# Mutating a nanobody against a Muribacter muris DUF5067 protein

The nanobody covered a largely nonpolar stretch of strands, edged by polar residues and a helical segment, on the DUF5067 domain-containing protein of Muribacter muris. All structures and binding effects described here were computational predictions, not measurements.

Target sequence: MKLLKHIAAISLLVAFGAGNAYAETNTKKAENNKAVAAKKSTKSDQALKQFNKAFGIRLVGRSMTKDEAGNPVFVATYELENKSKQRIKAVHWIGGYSHNQQILFAQDFPLNFDPALKAKSKITVNINLPFDKIPEQARAVIADPNAEISVVNGAKRLEFSSKKVIEIK

Starting nanobody: QVQLVESGGGLVQPGGSLRLSCVDSRSIFSLLLMNWYRQAPGKERELVAALFNDGSTNYADSVKGRFTISRDNAKNTVYLQMRDLKPEDTAVYYCNLFDFRGKEYSPWGQGTQVTVSS

Backbone model:
Amino acid sequence: MKLLKHIAAISLLVAFGAGNAYAETNTKKAENNKAVAAKKSTKSDQALKQFNKAFGIRLVGRSMTKDEAGNPVFVATYELENKSKQRIKAVHWIGGYSHNQQILFAQDFPLNFDPALKAKSKITVNINLPFDKIPEQARAVIADPNAEISVVNGAKRLEFSSKKVIEIK
Amino acid sequence: QVQLVESGGGLVQPGGSLRLSCVDSRSIFSLLLMNWYRQAPGKERELVAALFNDGSTNYADSVKGRFTISRDNAKNTVYLQMRDLKPEDTAVYYCNLFDFRGKEYSPWGQGTQVTVSS
């Protein structure tokens, strides 16, 4: 259900700006909101730098397969890299799958590593997404092996075995 | 909810320059894909420029080499620097973003008018 909203937004010009009366707000409120947002953005930038220094996410392949009932399944193949000196217990990112400079849909990828992903190591993972969870309007493009599909990854959380957490809020 | 406010439009002569701004008071830019669109009278809204979260960019052919998208994460602001403006650049310009947390595009704002005429 959540993915269907993304396809409607990805279809572009039907995006809807209800209640965009942002101007004429209280000046004090606007200044406070700006200051709070700027402070959060600075912390998030630092967390993102820490995440990227510690962890690599690269889409290295995609394919289509079928489940046992013959239903189509989209397969995203990722190379994941622990670039840090610590073991990594869990990672969470969001993959935004784009075609022609537009995200067709996006998916959360929360992964736990058991055993924890060793320092300075790589693994390759296949992530299966049933095709019926892909928004309908994206399905033809995703199923076309010749379509140019790229991914934009949004880092969300990285958890080390030491219980240290890097979180992009 | 993401709330975007566009500004910086105006009347300019052909060959002139403008810098558009888009401010997001509620979102954290490191989780955003940012776009500028424009809509001329009687035409469909078209993508002008995109800035991806890894810093890479893409531009419509009609503006390549003349427009530059950028961002300042400390100010939660995305910019569109427009140079060598032409009458065909006349349009309302909108910023729009994809919020990875909500996995959706932002609602459209009111935009900012750019008019290029002598």

Residues were numbered sequentially along each chain, not by an antibody scheme. Initially, the binder's third recognition loop, CDR3, covered target Ile94, Ile103 and Ala106 and reached Asp108. CDR2 lay against target Gln101, Val152 and Asn153, and CDR1 against Lys40 and Ile168. Each round mutated the baseline, the best binder up to that point.

## Round 1: p.Leu31Phe and p.Glu104Ile

Binder Leu31, in CDR1, rested on target Ile168, while Glu104, in CDR3, had no steady partner. With both replaced, recognition of the target was predicted to deteriorate sharply. No reliable binding orientation emerged, and the baseline stood. Phenylalanine may have been too bulky, or isoleucine may have disturbed CDR3.

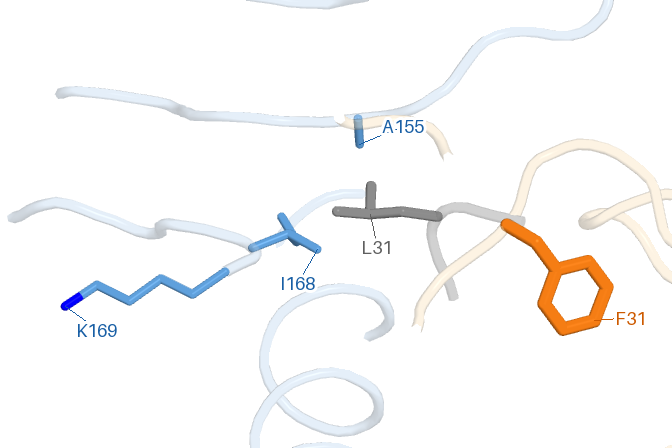
The p.Leu31Phe variant on the earlier pose near target Ile168 and Lys169, with the old side chain gray, the new one orange and target residues blue. Throughout, dashed lines are the polar contacts of just the one model drawn; some don't hold up in repeat predictions, and the text doesn't count them.

## Round 2: p.Phe52Val and p.Asn58Lys

In CDR2, Phe52 contacted target Val152, and Asn58 hydrogen-bonded to target Gln101. The variant's modelled hold on the target was stronger, and it became the baseline. Val52 and Lys58 kept the same partners, although the hydrogen bond disappeared and binder Phe100 left target Ile103. The pose shifted, so a smaller residue at 52 may have allowed better seating, but neither mutation was tested alone.

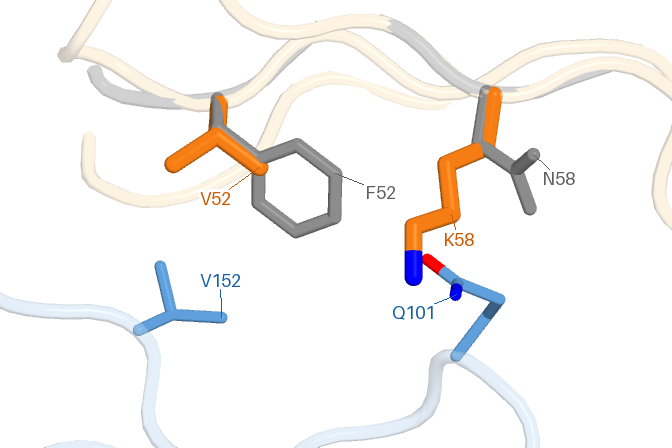
Mutations p.Asn58Lys and p.Phe52Val by target Gln101 and Val152, with the old binder on the new pose.

## Round 3: p.Val52Leu and p.Asn53Pro

Binder Val52 touched target Val152, while Asn53 now only grazed target Leu48 and Asn153 to Ala155. Predicted binding went up, and both mutations were carried forward. Leu52 and Pro53 each met Val152, plausibly giving this nonpolar side chain better cover. As the pose moved, binder Leu31 gained target Gly154 and Lys103 gained target Gln107, while binder Lys58 and Tyr105 lost target Gln101 and Gln102, respectively.

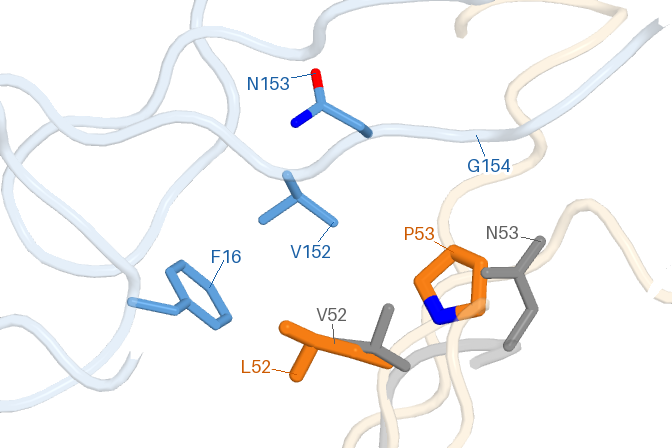
Mutations p.Asn53Pro and p.Val52Leu by target Val152 to Gly154, with the old binder on the new pose.

## Round 4: p.Leu31Ile and p.Lys103Trp

Binder Leu31 lay against target Gly154 and Ile168. Lys103, in CDR3, ran along target Ala106 and Gln107 and formed a salt bridge with Asp108. Computed binding after these mutations was far worse than the baseline's, and both were dropped. The complex could not be modelled with confidence. Tryptophan could not supply the charge for that bridge, though isoleucine's different branching may also have mattered.

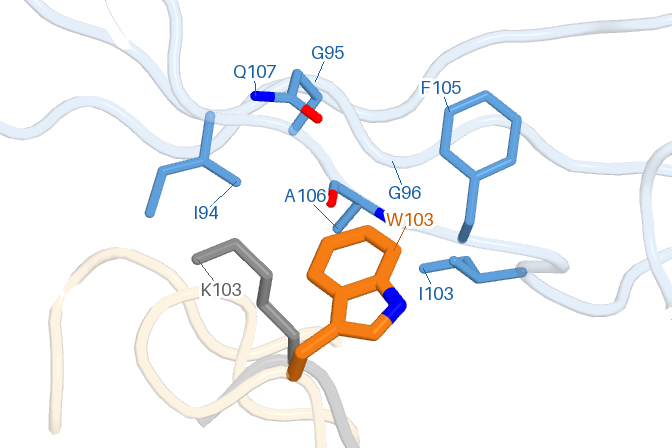
The p.Lys103Trp variant on the earlier pose near target Ile94, Ala106 and Gln107.

## Round 5: p.Phe98Tyr and p.Lys103Val

Phe98, in CDR3, covered target Ile103 and Ala106, beside the salt bridge from binder Lys103. Replacing both was expected to impair recognition severely, so the baseline remained. No dependable pose was found. Valine lacked lysine's reach and charge, and tyrosine may have pushed a hydroxyl into a nonpolar contact.

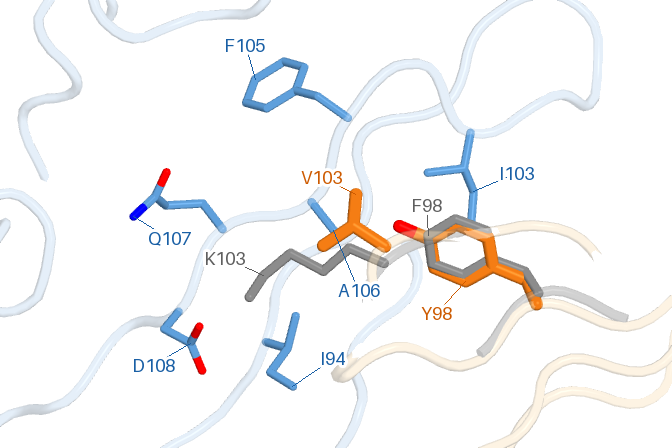
The p.Lys103Val and p.Phe98Tyr variant on the earlier pose near target Ile103, Ala106 and Asp108.

## Round 6: p.Pro53Asn and p.Tyr105Asn

Binder Pro53 touched target Val152. Tyr105, in CDR3, leaned on target Ile103 and hydrogen-bonded to its backbone. The variant's predicted hold was much weaker, and it was discarded. Its placement was uncertain. Asparagine was probably too short to replace tyrosine's ring and hydroxyl, and losing proline may have added to the cost.

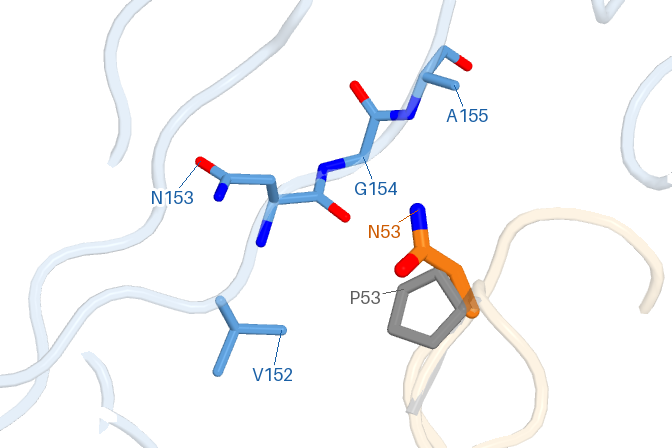
The p.Pro53Asn variant on the earlier pose near target Val152 to Ala155.

## Round 7: p.Leu31Val and p.Phe98Leu

Binder Leu31 contacted target Gly154 and Ile168, and Phe98 contacted target Ile103 and Ala106. With both made smaller, computed binding fell steeply, and neither change was kept. No convincing complex formed. Both replacements were still hydrophobic, suggesting that size or shape mattered at one or both sites.

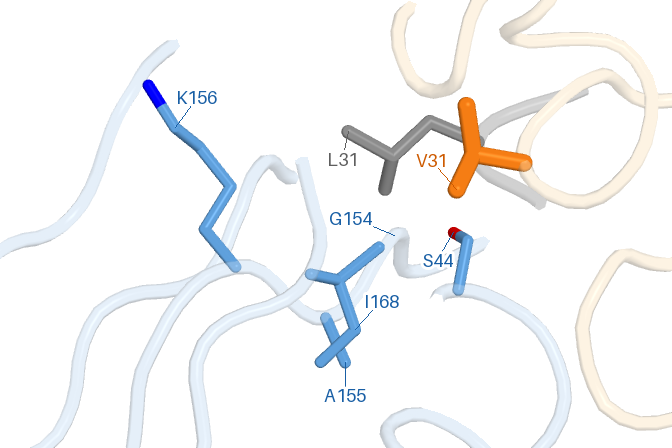
The p.Leu31Val variant on the earlier pose near target Gly154 and Ile168.

## Round 8: p.Lys103Arg and p.Tyr105Glu

Binder Lys103 paired with target Asp108, and Tyr105 engaged the side chain and backbone of target Ile103. Binding after the mutations was predicted to be far below that of the baseline, which stayed. The model settled on no trustworthy pose. Arginine preserved the charge in a bulkier form, while glutamate probably suited the nonpolar Ile103 poorly.

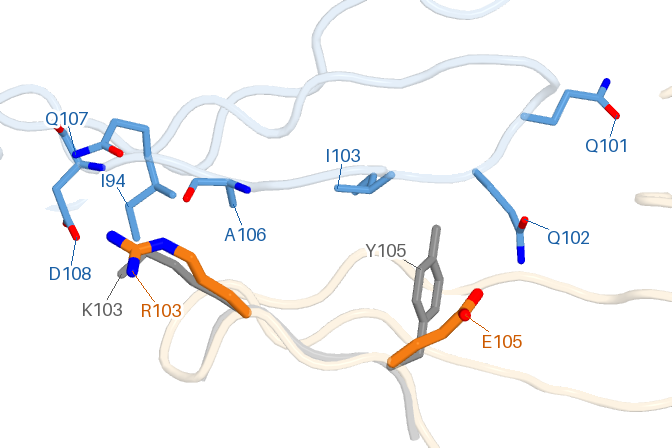
The p.Lys103Arg and p.Tyr105Glu variant on the earlier pose near target Ile103 and Asp108.

## Round 9: p.Pro53Asn and p.Gly55Glu

In CDR2, Pro53 sat against target Val152, and Gly55 made no lasting contact. Recognition was predicted to deteriorate, and the pair was rejected. In a shifted pose, Asn53 hydrogen-bonded to the backbone of target Asn153, and Glu55 brushed target Lys49. Binder Phe100 gained target Asn153, but Leu31 lost target Gly154. The new hydrogen bond apparently did not repay the loss of proline's packing or glycine's backbone freedom.

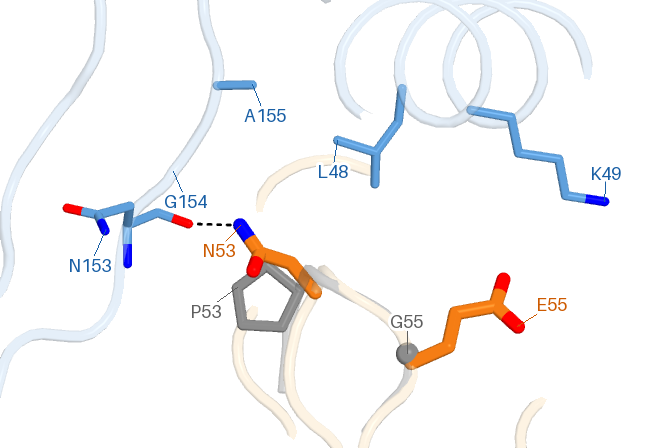
Mutations p.Pro53Asn and p.Gly55Glu by target Lys49 and Asn153, with the old binder on the new pose.

## Round 10: p.Leu52Val and p.Phe100Val

Binder Leu52 met target Val152, and Phe100, in CDR3, spanned target Ile94, Val152 and Gly154. The double-valine variant had a far weaker modelled hold and was set aside. It had no reliable pose. Val52 had been tolerated earlier, before Pro53 was introduced, making the loss of the broad Phe100 ring the likelier cause.

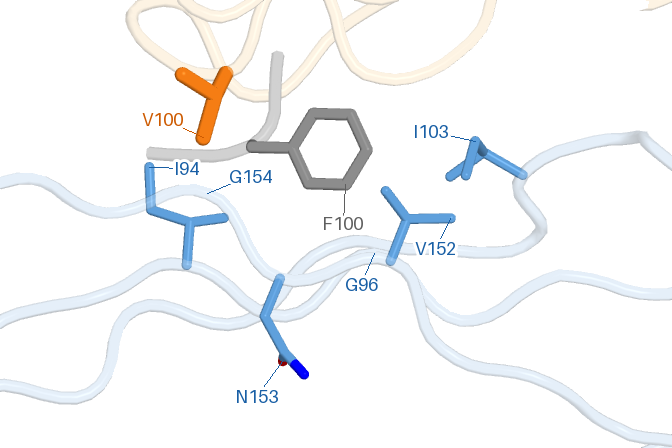
Mutation p.Phe100Val near target Ile94, Val152 and Gly154.

## Round 11: p.Pro53Asn and p.Lys103Arg

Binder Pro53 contacted target Val152, and Lys103 bridged to target Asp108. Predicted binding dropped heavily, leaving the baseline in place. The variant could not be placed confidently. Because Asn53 had permitted a defined complex in round 9, suspicion fell on arginine, whose broad tip may not have fitted where lysine did.

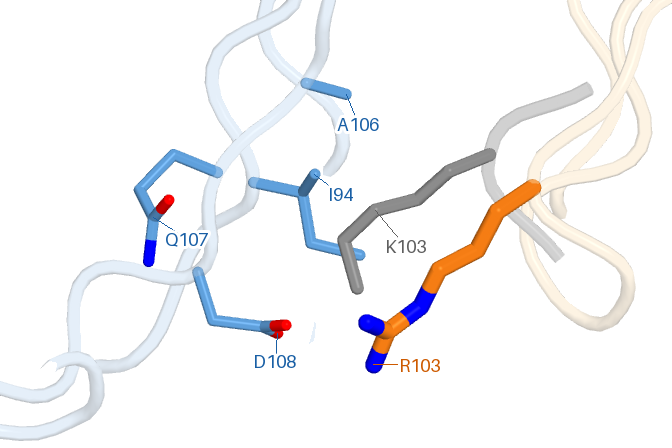
The p.Lys103Arg variant on the earlier pose near target Ala106, Gln107 and Asp108.

## Round 12: p.Leu31Ile and p.Phe98Met

Binder Leu31 bordered target Gly154 and Ile168, while Phe98 lay over target Ile103 and Ala106. Computed binding was much poorer than the baseline's, and the mutations were not retained. Again, no credible pose emerged. Flexible methionine may have been a poor substitute for a flat ring, or isoleucine may have crowded the CDR1 backbone.

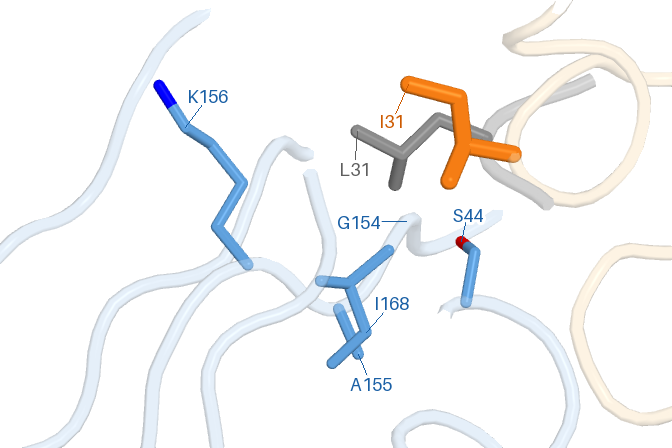
The p.Leu31Ile variant on the earlier pose near target Gly154 and Ile168.

## Round 13: p.Leu52Lys and p.Phe100Pro

Binder Leu52 and Phe100 shared target Val152, with Phe100 also reaching target Ile94 and Gly154. These replacements were expected to damage recognition badly and were abandoned. The binding orientation was unresolved. Lysine brought charge to a nonpolar site, while proline removed the aromatic ring and may have distorted CDR3.

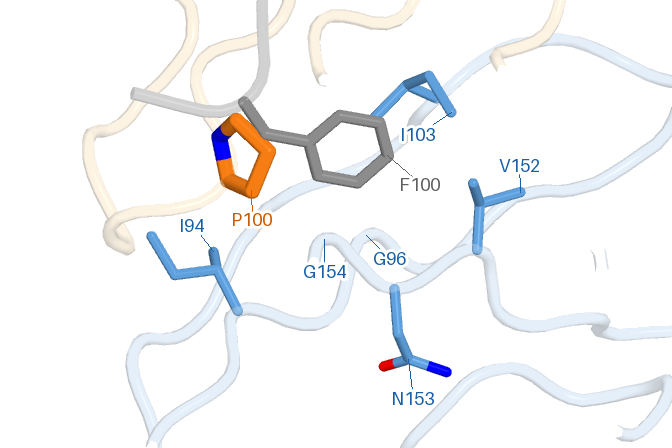
Mutation p.Phe100Pro near target Ile94, Val152 and Gly154.

## Round 14: p.Phe29Asn and p.Gly102Arg

Phe29, in CDR1, only skimmed target Lys169, and Gly102, in CDR3, had no steady partner. The variant's predicted hold was stronger, and it became the baseline. Asn29 still skimmed Lys169, and Arg102 found no stable contact, so the contacts did not explain the gain.

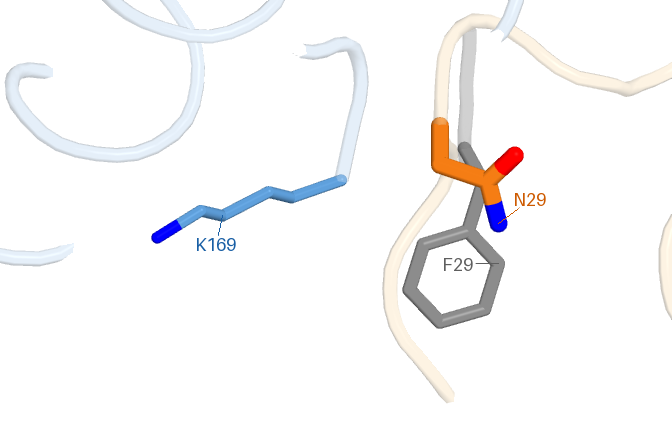
Mutation p.Phe29Asn near target Lys169.

## Round 15: p.Asn29Tyr and p.Thr57Ile

Binder Asn29 lightly touched target Lys169, while Thr57, in CDR2, had no regular contact. Modelled binding stayed about level, and the baseline was retained. Tyr29 made no steady contact, and Ile57 reached target Thr25. The pose shifted and binder Ser30 left target Leu48, so gains and losses may have cancelled.

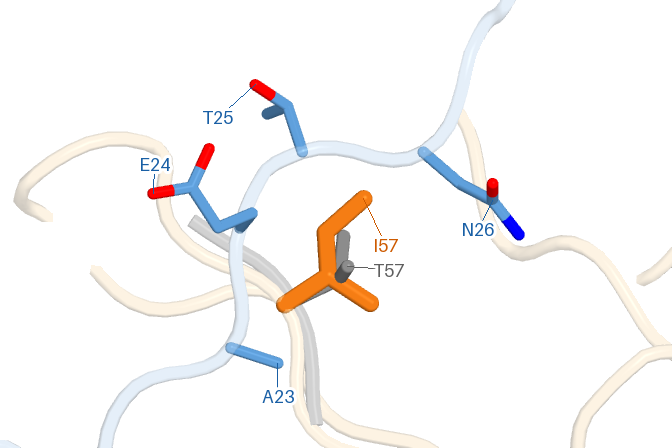
Mutation p.Thr57Ile by target Ala23 to Asn26, with the old binder on the new pose.

## Round 16: p.Ser30Asn and p.Thr57Ile

Ser30, in CDR1, rested on Leu48 in the target's helix, and binder Thr57 lacked a steady partner. Predicted binding exceeded the baseline's, and both mutations were adopted. Asn30 kept Leu48 and hydrogen-bonded to target Asp45 and to the side chain and backbone of target Ser44. In the shifted pose, binder Leu31 lost target Ile168, and framework Asn73 lost its hydrogen bond to Asp45. Ile57 had no steady contact, so the amide's fit to the polar helix face was the likelier explanation, though it was not isolated.

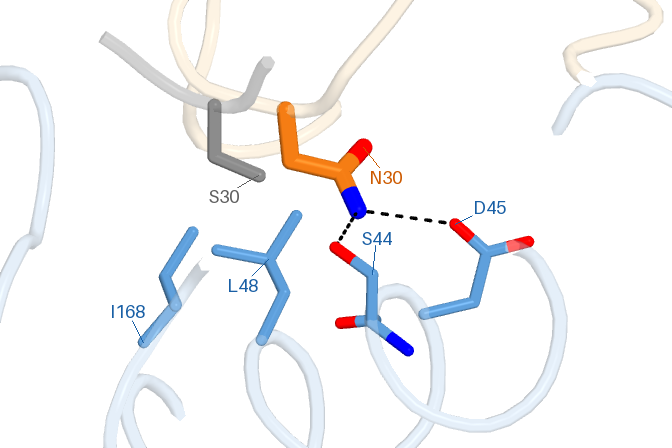
Mutation p.Ser30Asn near target Ser44, Asp45 and Leu48.

## Round 17: p.Asn30Ile and p.Tyr105Ser

Binder Asn30 hydrogen-bonded to target Ser44 and Asp45, and Tyr105 held target Ile103. Recognition was predicted to worsen greatly, and the baseline stood. Ile30 touched target Ser44, Leu48 and Ile168 without hydrogen bonding, and Ser105 had no steady contact. The pose moved, breaking the salt bridge from framework Arg71 to target Asp45. Binder Leu31 and Asn73 regained their former partners, and binder Arg101 bonded to the backbone of target Lys169, but these gains apparently could not offset losses at both the helix and the strands.

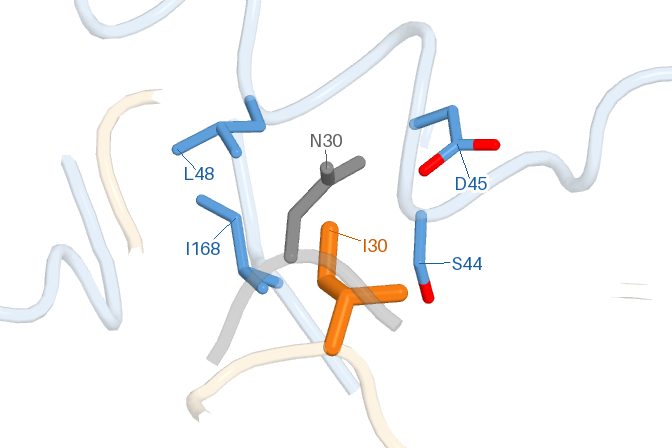
Mutation p.Asn30Ile near target Ser44, Asp45, Leu48 and Ile168.

## Round 18: p.Asn29Trp and p.Asn30Gln

Binder Asn29 grazed target Lys169, while Asn30 engaged target Ser44, Asp45 and Leu48. The variant's computed hold was weaker, and it was not kept. Trp29 found no steady partner. Gln30 still bonded to Asp45 and touched Ser44, but lost the Ser44 hydrogen bonds and the Leu48 contact, suggesting that it was too long. As the pose shifted, binder Leu31 and Asn73 recovered target Ile168 and Asp45, while Lys103 left target Gln107.

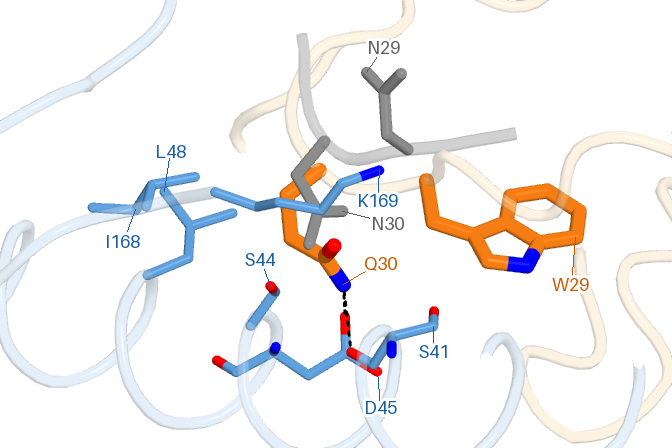
Mutations p.Asn30Gln and p.Asn29Trp near target Ser44, Asp45, Leu48 and Lys169.

## The resulting design

The best design came from round 16. It carried p.Phe29Asn, p.Ser30Asn, p.Phe52Leu, p.Asn53Pro, p.Thr57Ile, p.Asn58Lys and p.Gly102Arg. It was predicted to bind far better than the starting nanobody, with a confidently modelled interface.

Final nanobody: QVQLVESGGGLVQPGGSLRLSCVDSRSINNLLLMNWYRQAPGKERELVAALLPDGSIKYADSVKGRFTISRDNAKNTVYLQMRDLKPEDTAVYYCNLFDFRRKEYSPWGQGTQVTVSS

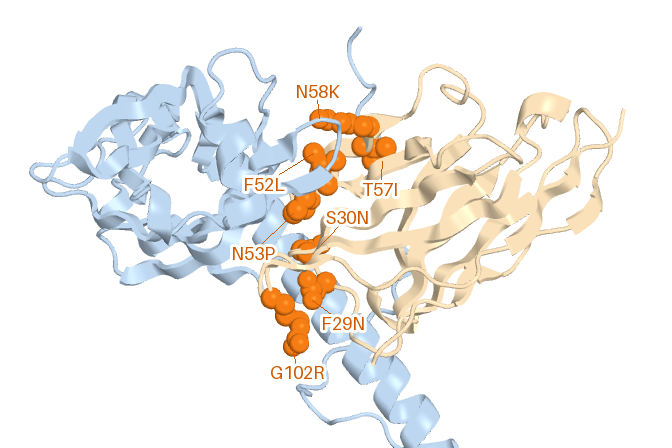
The final complex, with the target pale blue, the binder pale orange and side chains differing from the start as orange spheres.

## What the predictions favored

On the target's strands, the predictions favored keeping the CDR3 aromatics: Phe98 over target Ile103 and Ala106, Phe100 over Ile94 and Val152, and Tyr105 against Ile103 and its backbone. They also favored binder Lys103 opposite target Asp108, and Leu31 beside target Gly154. Every variant altering one of these five binder positions was predicted to be far worse, even with conservative replacements, although paired mutations left individual contributions uncertain.

Around target Val152, the models preferred nonpolar cover from binder Leu52 and Pro53. At the helix they preferred a short amide, binder Asn30, bonded to target Ser44 and Asp45, with framework Arg71 also pairing with Asp45. Binder positions 29, 57, 58 and 102 accepted changes without a clear role in the final contacts.

The predictions argued against shrinking the aromatics, placing charge on the nonpolar patch, replacing Lys103 even with arginine, or using a longer or purely hydrophobic side chain at binder position 30.